# Designing a nanobody against an HxlR-type helix-turn-helix protein

The target is an HTH hxlR-type domain-containing protein from Actinomycetes, and the sequence shown may be just one domain of it.

Target sequence: MRRERAAADAAVMPSRPPAVRCQLFWDAFEVKGWGILESTAAILGCMLPFGIGPHSCPTRVVLDHVMSRWGVLVLLALSEGTLRWGELRREVDGISEKMLASTLRTLEADGIVVRTSYPEVPPRVEYSLSPLGEELMQRMLPLVGWVAEHAEGIVEQQA

Starting nanobody: EVQLVESGGGLVRAGGSLRLSCAASLRGLEFGIGGVGWFRQDPGKEREFVAAIGWYRGTISYPDSVKGRFTISKDNARNAVYLQMNNLKPEDTAVYYCAVAYIFSSEPEKYPYWGQGTQVTVSS

Co-folded model of the target and the binder:
Amino acid sequence: MRRERAAADAAVMPSRPPAVRCQLFWDAFEVKGWGILESTAAILGCMLPFGIGPHSCPTRVVLDHVMSRWGVLVLLALSEGTLRWGELRREVDGISEKMLASTLRTLEADGIVVRTSYPEVPPRVEYSLSPLGEELMQRMLPLVGWVAEHAEGIVEQQA
Amino acid sequence: EVQLVESGGGLVRAGGSLRLSCAASLRGLEFGIGGVGWFRQDPGKEREFVAAIGWYRGTISYPDSVKGRFTISKDNARNAVYLQMNNLKPEDTAVYYCAVAYIFSSEPEKYPYWGQGTQVTVSS
């Protein structure tokens, strides 16, 4: 499969939800066990030929949420357990209340973060990773770790 | 490949202290570790949670059985974790294991990587 089959349809594809094609291709890859380069292009192929917009393929939508500057940092803070709002804000250096609220709302809507409210006076609200969020972080933490190990060298190359 | 090496075990009298060390070689999994834990096990029993420390925030957790007596700490420069055990009791006798997990947890099922263990024996 050439990676740009969807490119011929790029101008038309943004008018359709690309999620269905990404899922169907992924299922076919798992059944047939194709090579990694072909599977990588196919898994991510729904992203490259599609245009701009909030109705992008589900893979890109989720990546935009969890790989965002604030999304990554909020998820990292929660990777070590449940936190309250104020604790999260202190752990994520530089985040505004608006950005923290927006980030948590997005991750909660994705089912990656769980918001729990306890009936106290005043109410106690806590945030934690869902089981899906834990699975995600098991995969993201190795990536973040690699970056942390190599970051000084990478940044100094630009000097 | 992840390799964990415990040291510092041995025989000590009740009331004494030991310091366990866990040196980690985390090739291929570096900086993806969500937490390091210490567990202990008597023959024929399930592994018991002893202490954990988160790699990112340094969050620390202990069960009530060791709170106030045991202290976990880490040295990021050496990729090492330590367990200071004070006021040791005969019931602390066990094989102590260092383990690493992608997510901070007190549950041994969440730890895919384990050391070989070091024997701690506390005599009356």

Residues are numbered sequentially along each chain, without an antibody numbering scheme. The target's site is mostly helical: one part runs from Leu76 to Glu91 and includes loop residues Gly81 and Leu83, and the other runs from Glu134 to Glu149. At the start, the binder's CDR2 surrounds target Glu80, CDR3 lies mainly along Glu134 to Pro142, and CDR1 sits by Gly145 and Glu149.

Every structure and binding outcome here is a computed prediction, not a measurement. Each mutant is made from and compared with the best design so far, called the working design.

## F31Y and T59N

Would you rate F31Y with T59N as positive, negative or null for affinity? Negative, the prediction says.

The binder's Phe31 in CDR1 rests on target Gly145 and Glu149, while Thr59 in CDR2 hydrogen-bonds to target Glu80 and packs against it. Tyrosine adds a hydroxyl and asparagine gives up threonine's branched shape. The mutant has no reliable pose, so either could be responsible.

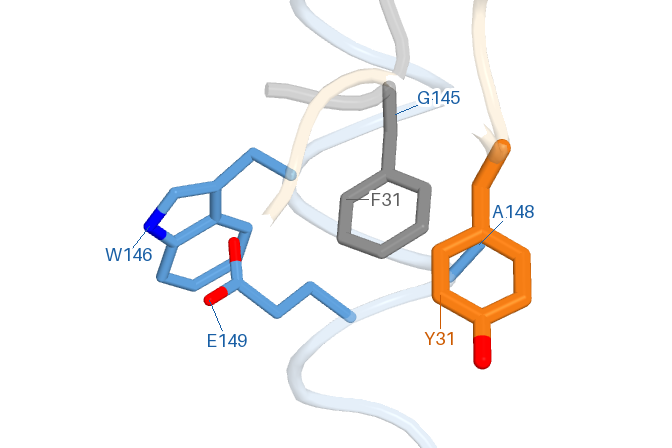
F31Y near target Gly145, Trp146, Ala148 and Glu149, with the old side chain gray, the new one orange and target residues blue. Only one of the repeated predictions is pictured each time, with dashes for its possible hydrogen bonds; only those that persist from model to model count as bonds in the text.

## F31Y and G54S

Does F31Y with G54S improve or worsen binding? It is predicted to worsen it.

The binder's Gly54 in CDR2 only grazes target Glu80, and serine adds a side chain there. Again the placement is uncertain. F31Y is a suspect because both mutants share it, but it is never tested alone.

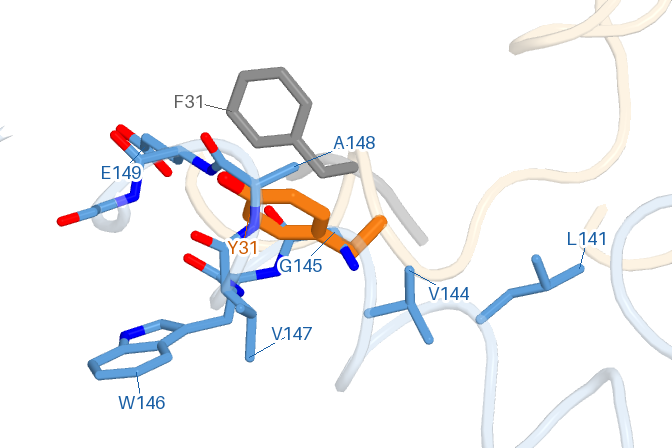
F31Y, laid onto the earlier pose, near target Leu141 and Val144 through His150.

## G54S and R57H

Is G54S with R57H favourable or unfavourable for binding? Strongly unfavourable, as modelled.

The binder's Arg57 in CDR2 hydrogen-bonds to the backbone of target Ala77 and lies against Glu80, Leu83 and Glu91. Histidine is shorter and mostly uncharged, a plausible reason why no convincing complex forms, though G54S may contribute.

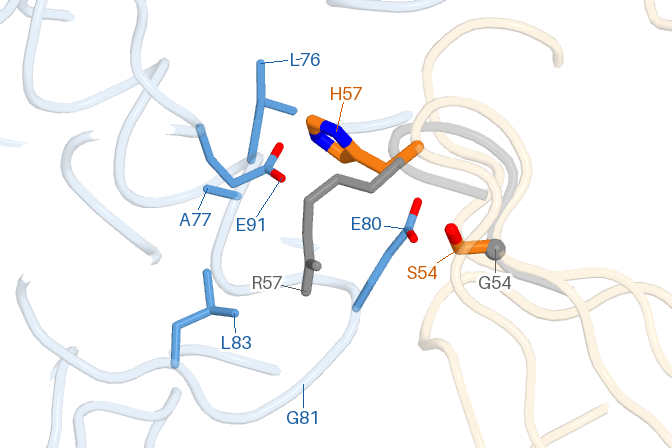
R57H and G54S, laid onto the earlier pose, near target Ala77, Glu80, Leu83 and Glu91.

## W55L and Y56R

Is there any binding benefit from W55L with Y56R? Yes, a predicted benefit.

In CDR2, the binder's Tyr56 packs on target Leu76 and Leu141. Arg56 gives up Leu141 but keeps Leu76 and the backbone hydrogen bond to Glu80, and it adds a salt bridge and a hydrogen bond with Glu91. Leu55 loses the backbone hydrogen bond that Trp55 makes to Glu80.

Elsewhere, the binder's Arg27 gains packing on target Gly145 and Trp146 and a salt bridge with Glu149, while Tyr102 leaves target Gln138. Charge pairing on this acidic surface may explain the gain, although the substitutions are not separated. This mutant becomes the working design.

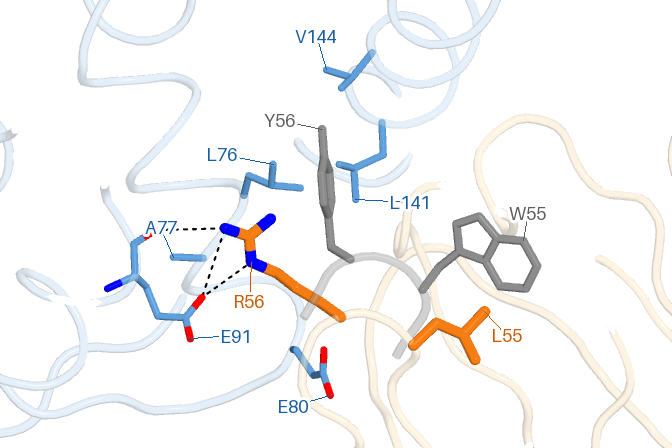
Y56R and W55L near target Leu76, Glu80, Glu91 and Leu141.

## R57D

Compared with the working design, does R57D bind better? No, predicted binding declines sharply.

Aspartate puts a short, negative side chain where arginine lies against target Glu80 and Glu91, and the mutant finds no dependable pose. Lost reach and charge repulsion are both likely causes.

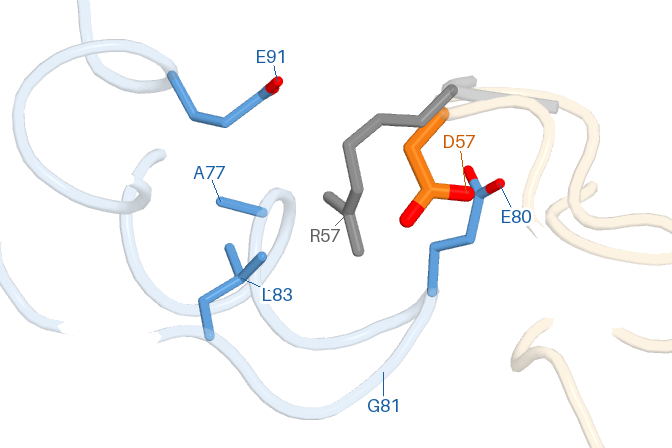
R57D, laid onto the earlier pose, near target Ala77, Glu80, Leu83 and Glu91.

## Y102N and F104Y

How does Y102N with F104Y rate for affinity? Negative, by prediction.

In CDR3, the binder's Tyr102 covers target Leu141 and Pro142. Asn102 still touches both, and adds packing and a hydrogen bond with Gln138. Tyr104, like Phe104, bonds backbone to backbone with target Ser79 and rests on Glu80. The binder's Arg56 loses Leu76, and Arg27 trades packing on Gly145 and Trp146 for Glu149. A small amide may cover the nonpolar patch poorly, but F104Y could also be at fault.

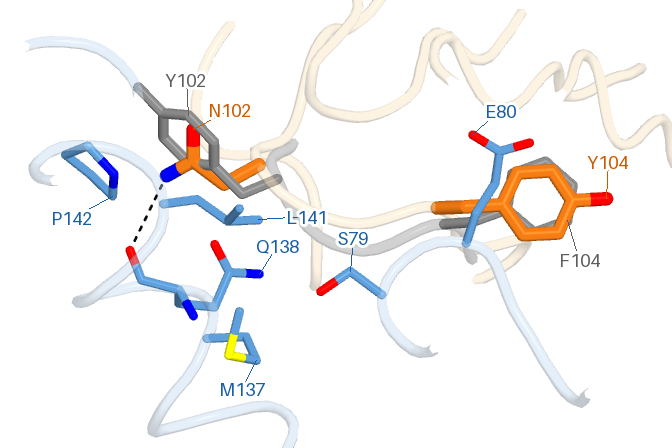
Y102N and F104Y near target Ser79, Glu80, Gln138, Leu141 and Pro142.

## G54T and Y102P

Will G54T with Y102P strengthen or weaken binding? It is expected to weaken it greatly.

Threonine adds branched bulk beside target Glu80. Proline removes the aromatic ring from target Leu141 and Pro142 and constrains the CDR3 backbone. Either could explain why the binder cannot be placed with confidence.

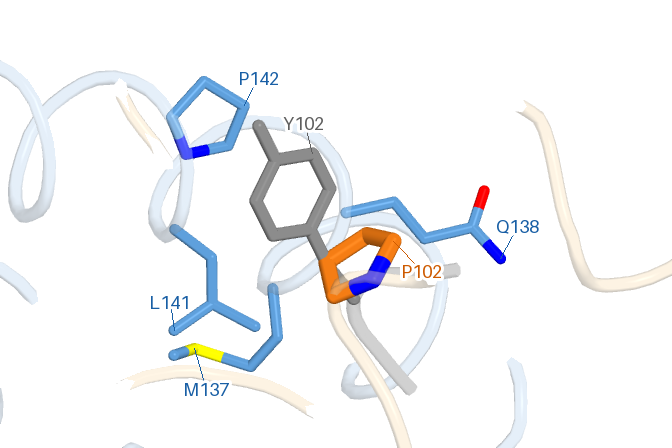
Y102P near target Met137, Gln138, Leu141 and Pro142.

## R57T

Is R57T favourable for binding? No, it is computed to be highly unfavourable.

Threonine is neutral, yet the complex again becomes uncertain. Repulsion therefore seems not to be the whole story at this position: arginine's length and positive charge probably both help it span target Ala77, Leu83 and Glu91.

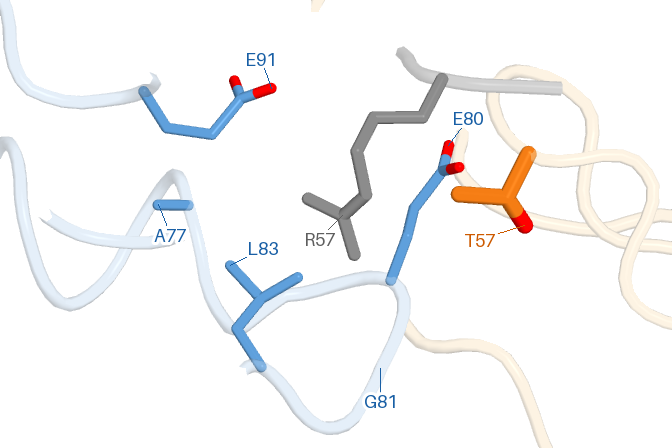
R57T near target Ala77, Glu80, Leu83 and Glu91.

## G54R

Does G54R bring any binding benefit? None; it is a large predicted liability.

A positive charge near target Glu80 might seem attractive, but no trustworthy pose emerges. Together with the serine and threonine mutants, this suggests that the binder's position 54 has little room, or needs glycine's backbone flexibility.

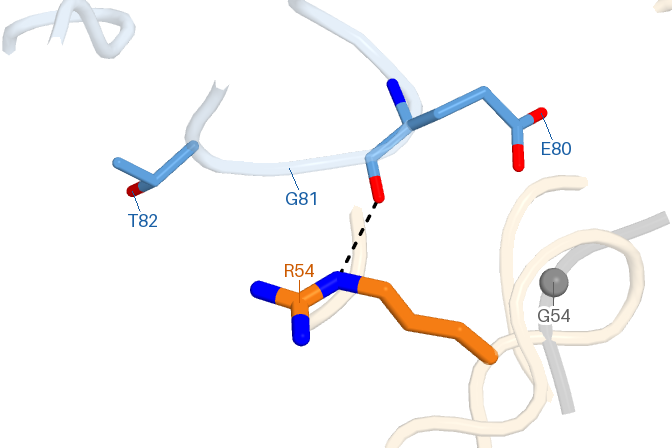
G54R near target Glu80, Gly81 and Thr82.

## Y102H and F104Y

Does Y102H with F104Y improve on the working design? No, modelled binding declines.

The binder's His102 stays on target Leu141 and Pro142, and Tyr104 keeps its contacts with Ser79 and Glu80. Arg57 gains a salt bridge with target Glu91, but in CDR1, Ile33 loses target Val144 and Arg27 loses Gly145 and Trp146. As with asparagine, a smaller, polar side chain at 102 may suit the patch less well, though both mutants also carry F104Y.

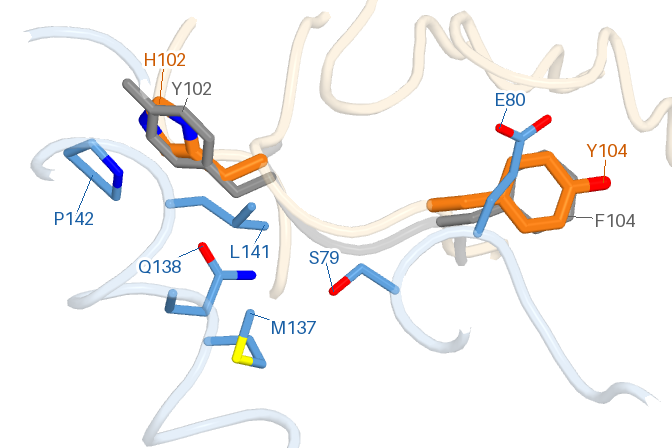
Y102H and F104Y near target Ser79, Glu80, Leu141 and Pro142.

## Y111F

Is Y111F positive, negative or null for affinity? Positive, according to the prediction.

This substitution removes a hydroxyl in CDR3. Neither side chain touches the target consistently, so the contacts do not explain the gain; an effect on the loop's own shape is possible. The working design now includes Y111F.

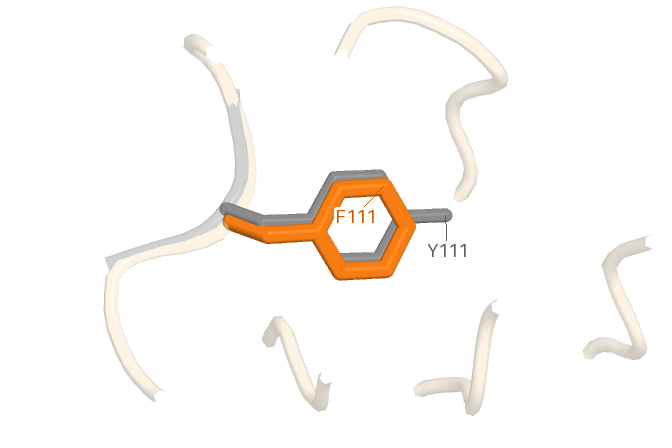
Y111F, with no target residue close enough to be drawn.

## I33M

Can you tell whether I33M improves or worsens binding? It worsens predicted binding.

The binder's Ile33 packs on target Leu141 and Val144. Met33 makes no lasting contact, and Arg27 comes off target Gly145 and Trp146. Both side chains are hydrophobic, so isoleucine's compact, branched shape probably matters.

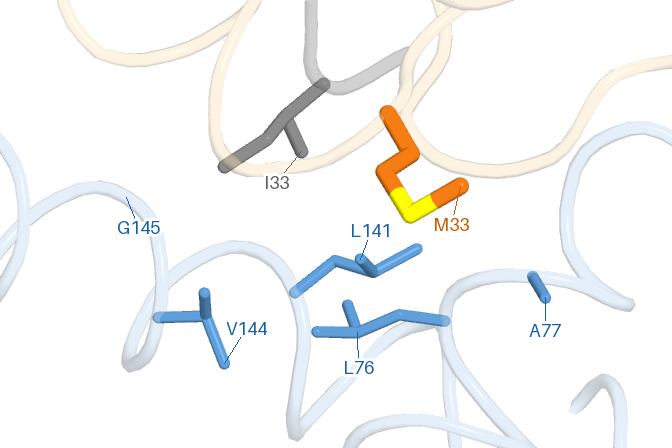
I33M near target Leu76, Ala77, Leu141, Val144 and Gly145.

## R27K, G58L, T59R and Y102N

Are R27K, G58L, T59R and Y102N together favourable or unfavourable? Very unfavourable, by prediction.

Lysine keeps the positive charge by target Glu149. Leucine and arginine add bulk where the binder's Gly58 and Thr59 hydrogen-bond to target Glu80, and asparagine removes the ring over Leu141 and Pro142. The pose is unresolved, and no single substitution can be blamed.

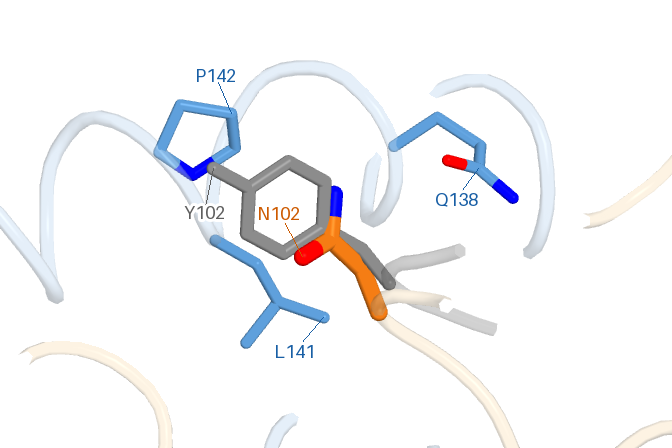
Y102N near target Gln138, Leu141 and Pro142.

## I103Y and F104N

Is anything gained from I103Y with F104N? No, the pair is predicted to be a serious liability.

The binder's Ile103 in CDR3 nestles among target Ser79, Glu134, Met137 and Gln138. Tyrosine may be too large there, while asparagine removes Phe104's ring from target Glu80. With no credible pose, their effects cannot be told apart.

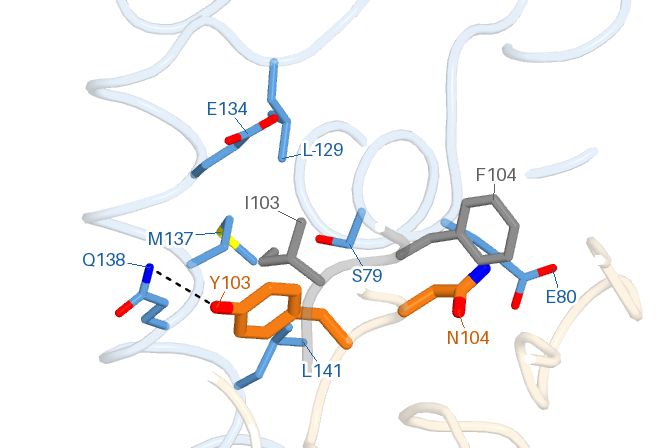
I103Y and F104N near target Ser79, Glu80, Glu134, Met137 and Gln138.

## R27N and I103K

Does R27N with I103K bind better than the working design? No, computed binding falls steeply.

Asparagine cannot form Arg27's salt bridge with target Glu149, and lysine brings a charge into Ile103's niche by target Met137. Either might account for the failure to settle into a clear pose.

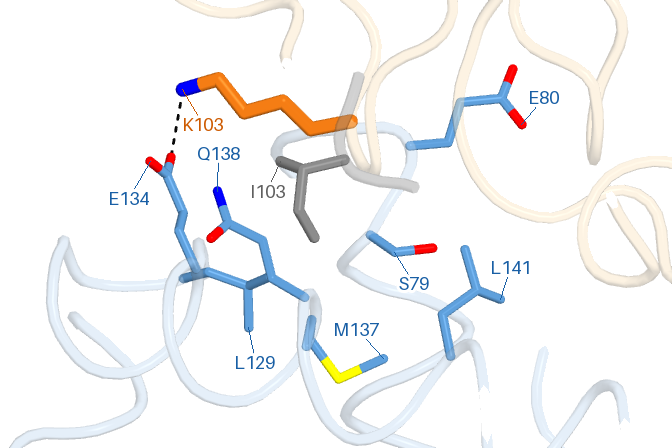
I103K near target Ser79, Glu134, Met137 and Gln138.

## F31H, R56Q, R57N and I103R

How would you rate F31H, R56Q, R57N and I103R together for affinity? Strongly negative, as predicted.

The binder loses both CDR2 arginines near target Glu91. Phe31, by now on target Ala148 and Glu149, becomes polar, and Ile103 becomes long and charged. No firm pose results. The earlier substitutions of Arg57 suggest that R57N could be enough, but it is not isolated here.

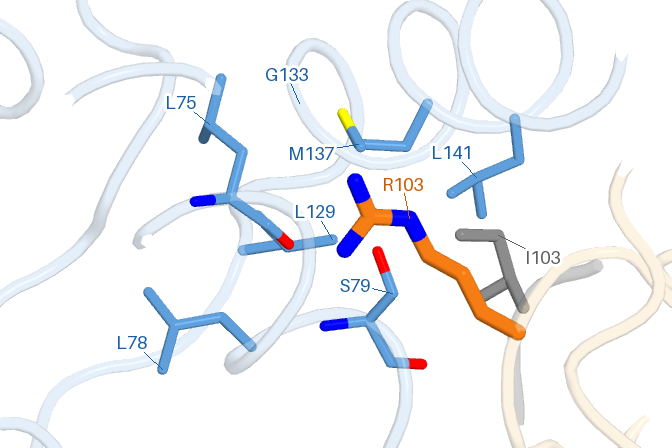
I103R, laid onto the earlier pose, near target Leu78, Ser79, Met137 and Leu141.

## G28A, V36F, I60Q and Y102W

Do G28A, V36F, I60Q and Y102W improve or worsen binding? Together they are predicted to improve it.

The binder's Trp102 keeps the contacts with target Leu141 and Pro142, and its larger ring may cover them better. In CDR1, Ala28, like glycine, only brushes target Gly145. Position 36 in CDR1 and position 60 in CDR2 make no persistent contact before or after.

Arg57 gains a salt bridge with target Glu91, while Arg56 loses Leu76 and Arg27 loses Gly145 and Trp146. These shifts also occur in poorer mutants, so they do not explain the result. No substitution can take sole credit, and all are carried forward.

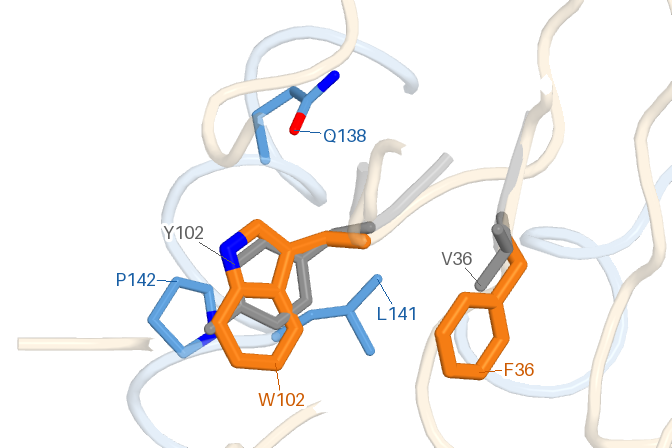
Y102W and V36F, with target Gln138, Leu141 and Pro142.

## The resulting design

The best design overall carries G28A, V36F, W55L, Y56R, I60Q, Y102W and Y111F. Its predicted binding is far better than that of the starting nanobody, and its interface is modelled with confidence.

Final sequence: EVQLVESGGGLVRAGGSLRLSCAASLRALEFGIGGFGWFRQDPGKEREFVAAIGLRRGTQSYPDSVKGRFTISKDNARNAVYLQMNNLKPEDTAVYYCAVAWIFSSEPEKFPYWGQGTQVTVSS

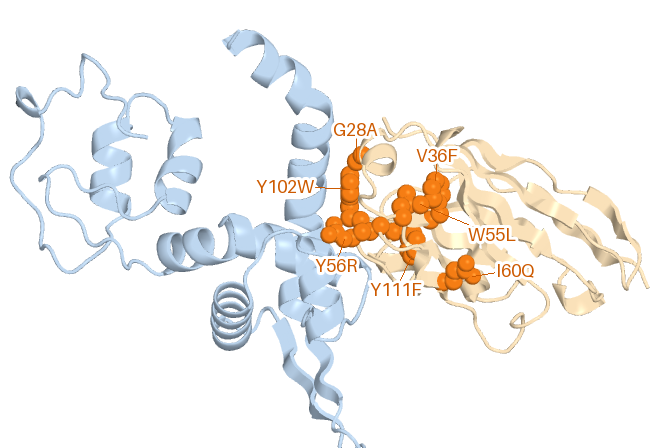
The whole final complex, with the target pale blue, the binder pale orange and side chains that differ from the start as orange spheres.

## What this target wants from a binder

The predictions favour a CDR2 that holds target Glu80 through hydrogen bonds from positions 56 to 59, with Gly58 and Thr59 retained and long, positive side chains at 56 and 57 reaching Glu91. The evidence is firmest for keeping Arg57 and Gly54.

On the target's nonpolar patch, they favour a branched Ile33 against Leu141 and Val144, and a large aromatic at 102 over Leu141 and Pro142. The best design also keeps Ile103 by target Met137, Phe104 by Ser79 and Glu80, Lys110 paired with Glu134, and Arg27 and Phe31 by Glu149. Away from the interface, Phe111 is preferred to tyrosine.

The predictions argue against short or acidic residues at 57, added bulk at 54 and methionine at 33. More tentatively, since these appear only in combinations, they disfavour small or polar replacements at 102, bulky or charged ones at 103, and replacing Phe31 or Phe104.